Scientist: The target is a chemokine interleukin-8-like domain-containing protein from Percomorphaceae: MSLKILSIALLLLSSCCHSSARPGSKSPCCAVVTSVDMSPEVVGQTYSEQAARGPCVKAIIFNTEFGALCADPDARWVKDLTAKMMKV

The starting nanobody, numbered sequentially along its chain: EVQLVESGGGVVQPGGSLRLSCAASGSIYSIKLMAWYRQAPGKQRELVALITSRGFIGSADSVKGRFTISRVNAKDTVYLQMNSLRPEDTALYYCYMIQKRYDDLSNYWGQGTLVTVSS

All structures and binding changes here are computed predictions, not laboratory measurements.

The first mutant is Leu50→Phe + Thr52→Val, in the binder's CDR2. Leu50 rests against target Met38, while Thr52 touches Phe66 and hydrogen-bonds to Glu41. How well does it bind?

Colleague: Probably about as well as before, so the start remains the running best. Phe50 reaches target Val36 as well as Met38, but binder Phe56 loses Met38. Val52 keeps both neighbours without the hydrogen bond. Gains and losses may cancel.

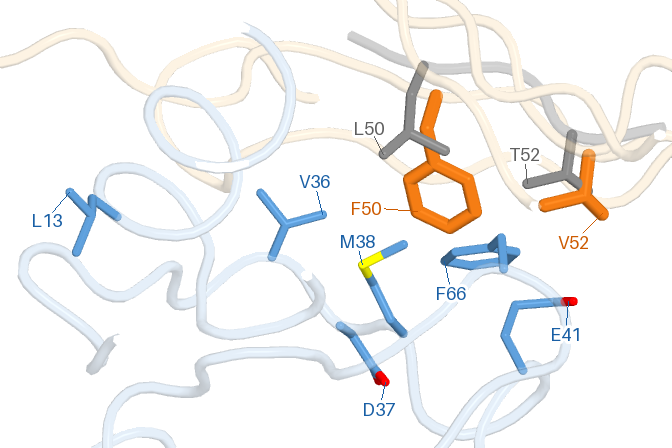
Leu50→Phe + Thr52→Val near target Val36, Met38, Glu41 and Phe66, with old side chains gray, new ones orange and target residues blue. Dashes in these pictures mark polar contacts in a single prediction; the text goes by what most predictions agree on, which may be fewer bonds.

Scientist: Asn107 in CDR3 has no steady target contact. Is binding better after Asn107→Tyr?

Colleague: Not better; it is predicted to be unchanged, and the replacement is set aside. The ring meets target Lys26 in a shifted pose, apparently to little effect.

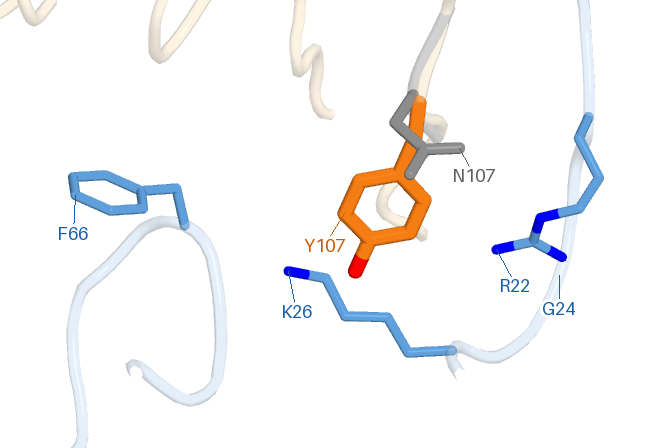
Asn107→Tyr near target Gly24, Lys26 and Phe66, with the old binder laid onto the new pose.

Scientist: Back to Leu50, against target Met38. True or false: with Leu50→Ile alone, the binder no longer binds as well as the running best.

Colleague: False; it is predicted to bind better and becomes the running best. Ile50 still touches Met38 as the pose shifts. Branching nearer the backbone may give a snugger hydrophobic fit.

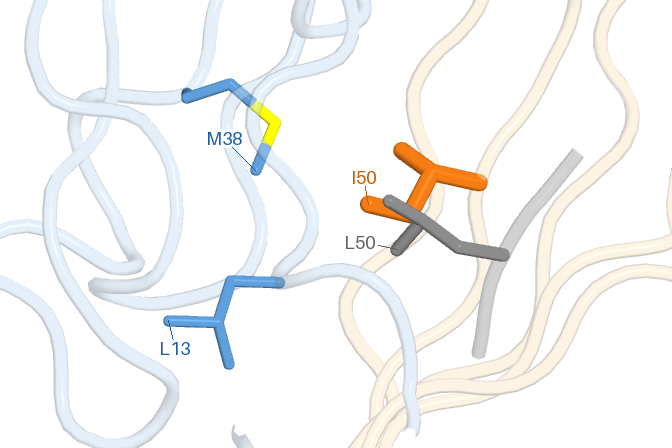
Leu50→Ile with target Leu13 and Met38.

Scientist: Thr52 touches and hydrogen-bonds to target Glu41. Is complex formation favoured or disfavoured by Thr52→His?

Colleague: Strongly disfavoured in the prediction, with no reliable placement of the binder. The ring is probably too bulky for a spot that accommodates threonine or valine.

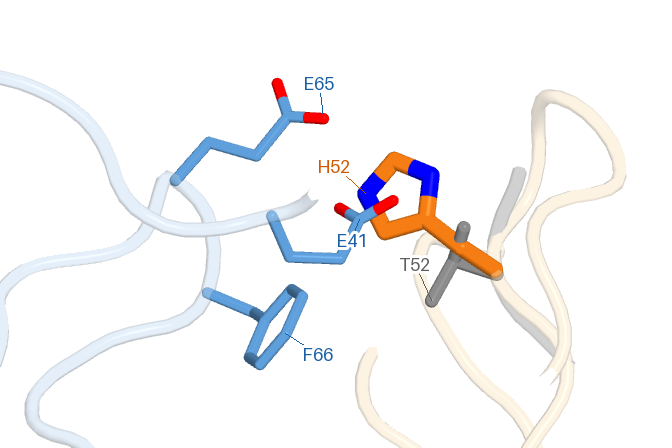
Thr52→His near target Glu41, Glu65 and Phe66, laid onto the earlier design's pose.

Scientist: Gly58 in CDR2 just grazes target Val36. Does Gly58→Ser strengthen or weaken the complex?

Colleague: It is predicted to weaken it, although Ser58 hydrogen-bonds to the backbone of target Asp37 and binder Arg54 settles against Glu41. Those gains don't explain the loss. Perhaps glycine's small size or backbone freedom matters here.

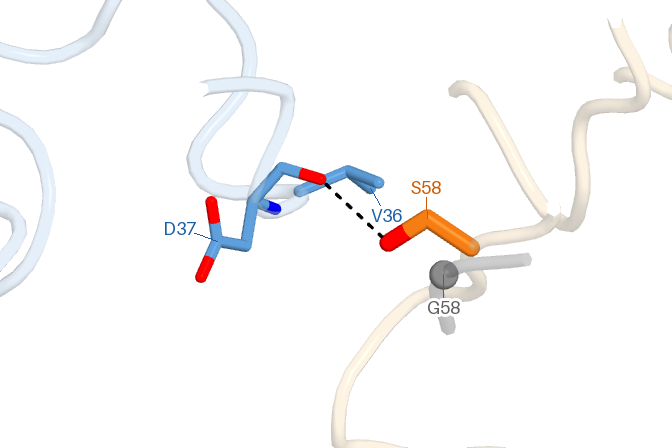
Gly58→Ser with target Val36 and Asp37.

Scientist: Ser53, also in CDR2, makes no lasting contact. After Ser53→Tyr, how well does the binder bind?

Colleague: Probably about as well as before, so it is not kept. Tyr53 lies against target Glu65 and Phe66 and hydrogen-bonds to Glu65. Binder Arg54 gains a salt bridge to Glu65 and Lys32 reaches Phe66, but Ile98 loses Phe66. The shifted pose seems to trade contacts without a net benefit.

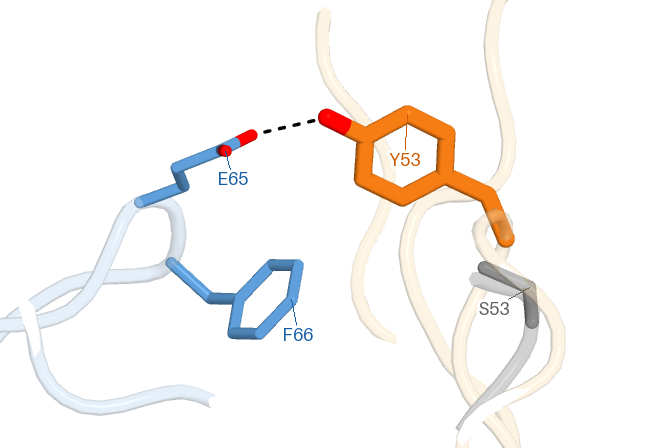
Ser53→Tyr with target Glu65 and Phe66.

Scientist: Lys32 in CDR1 brushes target Glu65 and Phe66, and Arg54 brushes Pro40, Glu41 and Glu65. Is binding better after Lys32→Arg + Arg54→Trp?

Colleague: No, it is predicted to be far worse, and the binder's position becomes uncertain. Losing a positive charge beside two glutamates is a plausible cause, though the replacements can't be separated.

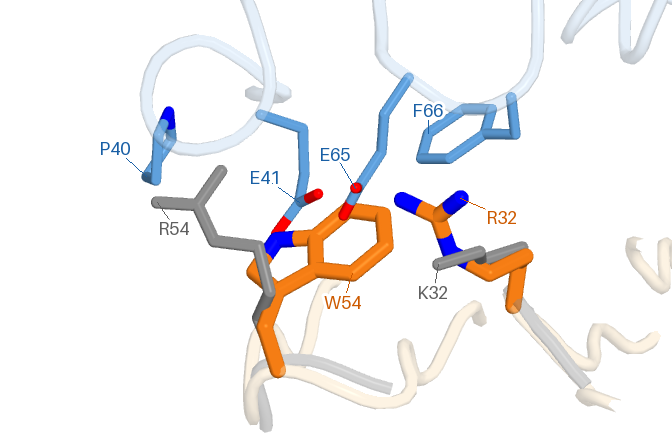
Lys32→Arg + Arg54→Trp near target Pro40, Glu41, Glu65 and Phe66, laid onto the earlier design's pose.

Scientist: Phe56 in CDR2 covers target Met38, Pro40 and Glu41. True or false: with Phe56→Asn, the binder falls short of the running best.

Colleague: True, it is expected to bind less well. Asn56 keeps Pro40 and Glu41 and even hydrogen-bonds to the glutamate, but loses Met38. A small polar group seems a poor substitute for a broad ring over this largely hydrophobic patch.

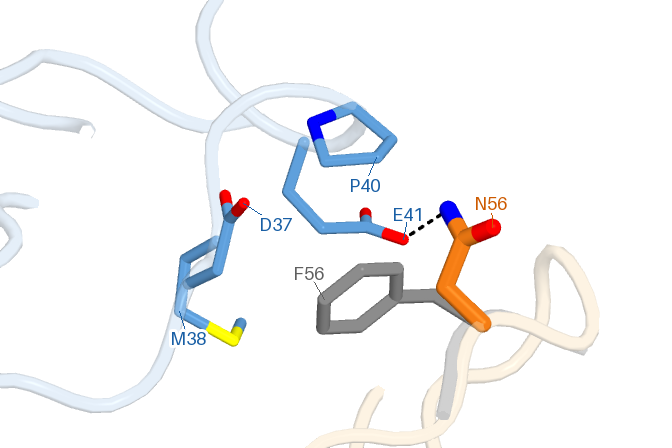
Phe56→Asn with target Asp37, Met38, Pro40 and Glu41.

Scientist: With Phe56 on that same patch and Gly58 skimming target Val36, is complex formation favoured or disfavoured by Phe56→Ile + Gly58→Thr?

Colleague: Heavily disfavoured, by prediction. Ile56 touches the same residues and Thr58 presses against Val36, but the binder takes a different pose. Both positions have fared worse when changed alone, so losing the ring and losing the glycine could each contribute.

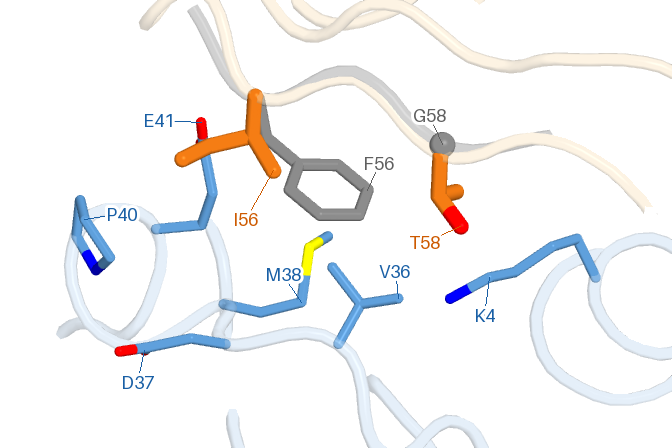
Phe56→Ile + Gly58→Thr near target Val36, Met38, Pro40 and Glu41, with the old binder laid onto the new pose.

Scientist: Leu33 in CDR1 leans on target Phe66, and Ser59 in CDR2 hardly reaches Val36. Does Leu33→Phe + Ser59→Tyr strengthen or weaken the complex?

Colleague: It weakens the modelled complex. Phe33 keeps Phe66 and Tyr59 still only skims Val36, while binder Ile98 loses Phe66. The bigger residue at 33 may crowd that target ring, though Tyr59 could share the blame.

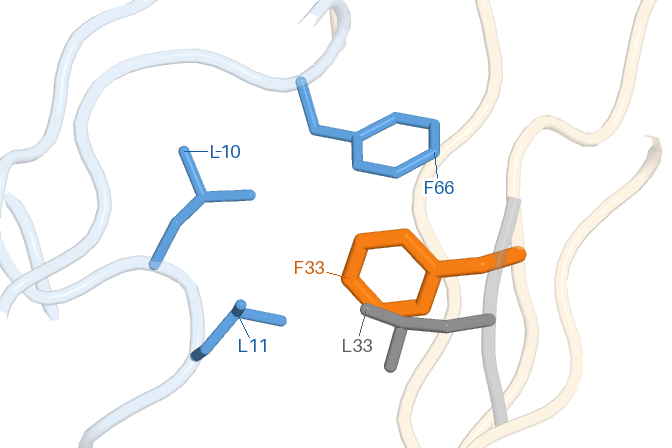
Leu33→Phe with target Leu10, Leu11 and Phe66.

Scientist: Again Leu33 is against target Phe66, and Asn107 has no steady partner. After Leu33→Ala + Asn107→Tyr, how well does the binder bind?

Colleague: Probably better than before, and both replacements enter the running best. Ala33 has no steady contact, and Tyr107 lightly touches target Gly24, Phe66 and Gly67. Trimming position 33 may leave Phe66 more room. Tyr107 alone made no difference earlier, but that was before Ile50, so the credit stays with the pair.

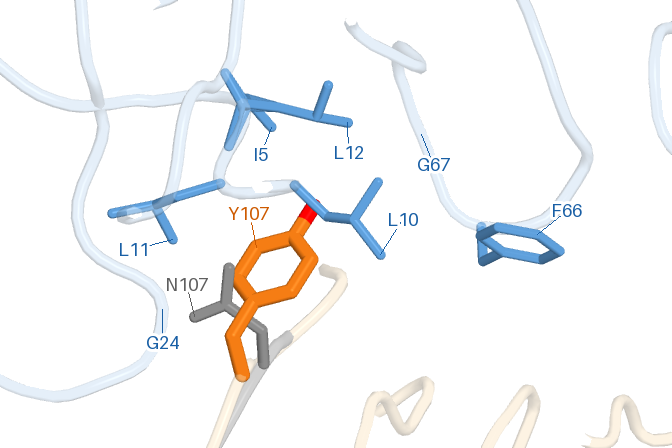
Asn107→Tyr with target residues including Leu12, Gly24, Phe66 and Gly67.

Scientist: Tyr107 now has those light contacts, and Lys32 grazes target Phe66. Is binding better after Lys32→Arg + Tyr107→Leu?

Colleague: No, the prediction is worse. Arg32 sits more firmly against Phe66, and Leu107 meets target Leu12 instead of the tyrosine's partners. The contacts don't single out a cause.

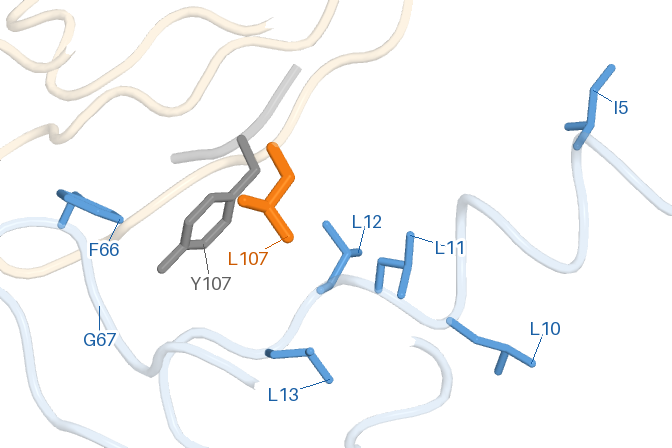
Tyr107→Leu with target residues including Leu12, Phe66 and Gly67.

Scientist: Phe56 still spans target Met38, Pro40 and Glu41, while Tyr108 in CDR3 holds no steady contact. True or false: with Phe56→Val + Tyr108→Asp, binding no longer matches the running best.

Colleague: True, it is predicted to bind less well. Val56 loses Met38 and Asp108 finds no partner, though binder Lys32 gains Phe66. Valine, like asparagine, may be too short to span the patch, but an indirect effect of Asp108 is possible.

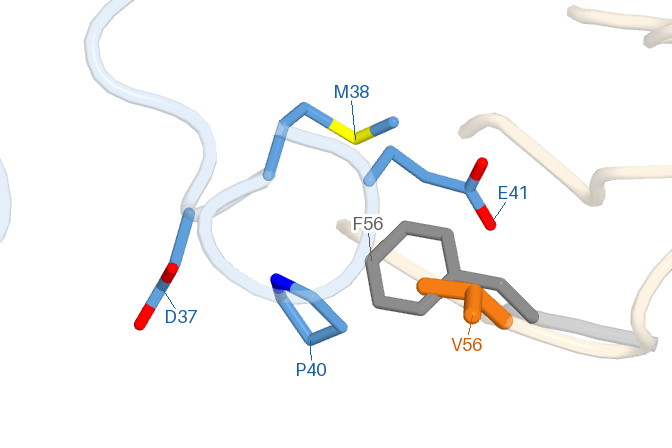
Phe56→Val with target Asp37, Met38, Pro40 and Glu41.

Scientist: In CDR3, Ile98 touches target Phe66 and Asp104 has no regular partner. Is complex formation favoured or disfavoured by Ile98→Val + Asp104→Glu?

Colleague: Favoured, in the prediction, and this mutant becomes the running best. Val98 keeps Phe66, which binder Lys32, Ala33 and Ile50 now also contact. Glu104 still has no partner. The smaller valine may let the ring nestle in further, although neither replacement is tested alone.

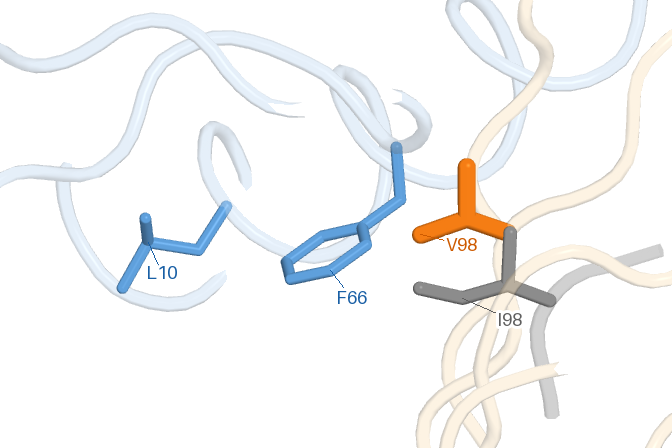
Ile98→Val with target Leu10 and Phe66.

Scientist: Arg54 in CDR2 only skims target Pro40, Glu41, Val43 and Glu65. Does Arg54→Glu strengthen or weaken the complex?

Colleague: It is predicted to weaken it greatly, leaving no trustworthy pose. A negative charge would likely be repelled by Glu41 and Glu65. Together with the tryptophan mutant, this suggests that arginine's charge matters even without close contact.

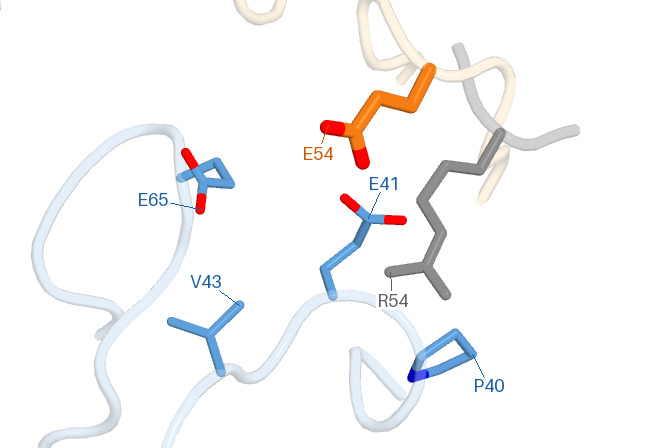
Arg54→Glu with target Pro40, Glu41, Val43 and Glu65.

Scientist: Thr52 hydrogen-bonds to target Glu41 and touches Phe66, while Ser59 brushes Val36. After Thr52→Lys + Ser59→Val, how well does the binder bind?

Colleague: Probably far less well, and it can't be placed with confidence. Lysine might seem a natural partner for Glu41, but like histidine it may simply not fit. Val59 could also contribute.

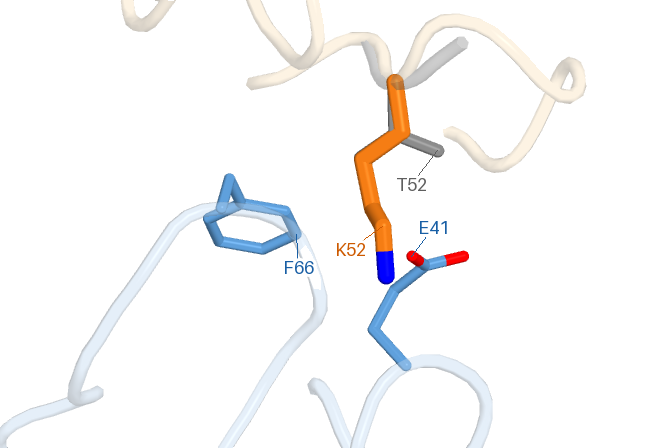
Thr52→Lys near target Glu41 and Phe66, laid onto the earlier design's pose.

Scientist: Phe56 lies over target Met38, Pro40 and Glu41, and Ser106 in CDR3 has no steady contact. Is binding better after Phe56→Leu + Ser106→Phe?

Colleague: No, it is expected to be worse. Leu56 keeps all those neighbours, Phe106 grazes target Gly24, and binder Arg54 closes on Glu41. Leucine may cover the patch less well than a flat ring, though Phe106's part is unresolved.

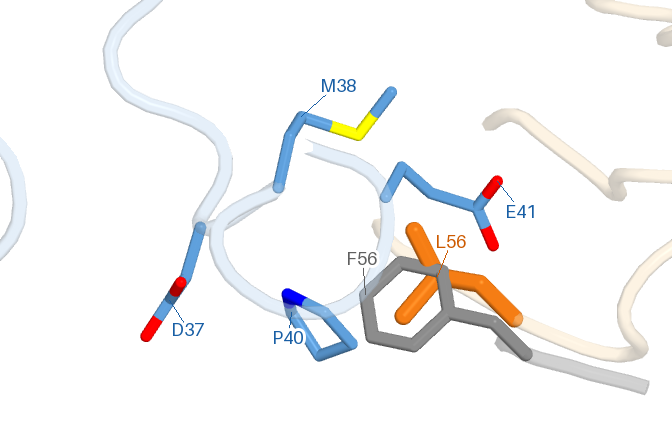
Phe56→Leu with target Asp37, Met38, Pro40 and Glu41.

Scientist: Which design is best overall?

Colleague: The one carrying Leu33→Ala + Leu50→Ile + Ile98→Val + Asp104→Glu + Asn107→Tyr. It is predicted to bind far better than the start, with a confidently modelled interface.

Its sequence is: EVQLVESGGGVVQPGGSLRLSCAASGSIYSIKAMAWYRQAPGKQRELVAIITSRGFIGSADSVKGRFTISRVNAKDTVYLQMNSLRPEDTALYYCYMVQKRYDELSYYWGQGTLVTVSS

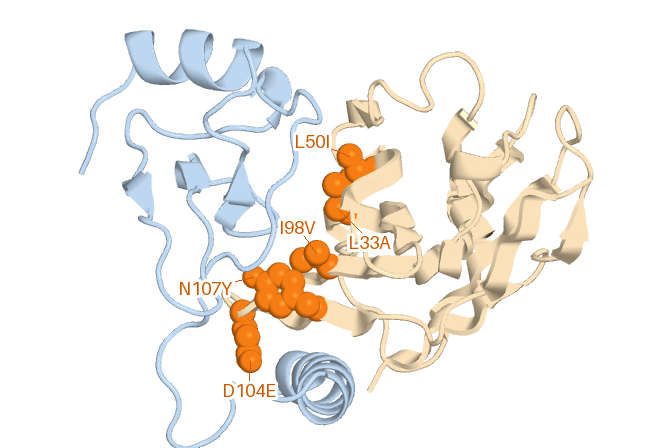
The whole final complex, with the target pale blue, the binder pale orange and side chains that differ from the start as orange spheres.

Scientist: So what does this target want from a binder?

Colleague: The predictions favour a close, mostly hydrophobic fit around the target's loop residue Phe66, supplied by binder Lys32, Ala33, Ile50, Thr52, Val98 and Leu105. Smaller side chains at 33 and 98 appear to suit it, though each arrives with a second replacement.

Target Met38 and the helical Pro40 and Glu41 form the other main patch. It favours isoleucine at binder position 50, phenylalanine at 56 and a compact residue at 52, where threonine can hydrogen-bond to Glu41. Arginine at 54 suits the nearby glutamates, and glycine seems best at 58. Framework Gln44 also meets target Val32, and Leu47 meets Thr34 and Val36, but neither is varied.

The predictions argue against bulk at 52, removing or reversing the charge at 54, giving up the ring at 56 and adding a side chain at 58. An extra hydrogen bond is no guarantee either: those made by Tyr53, Asn56 and Ser58 bring no predicted gain.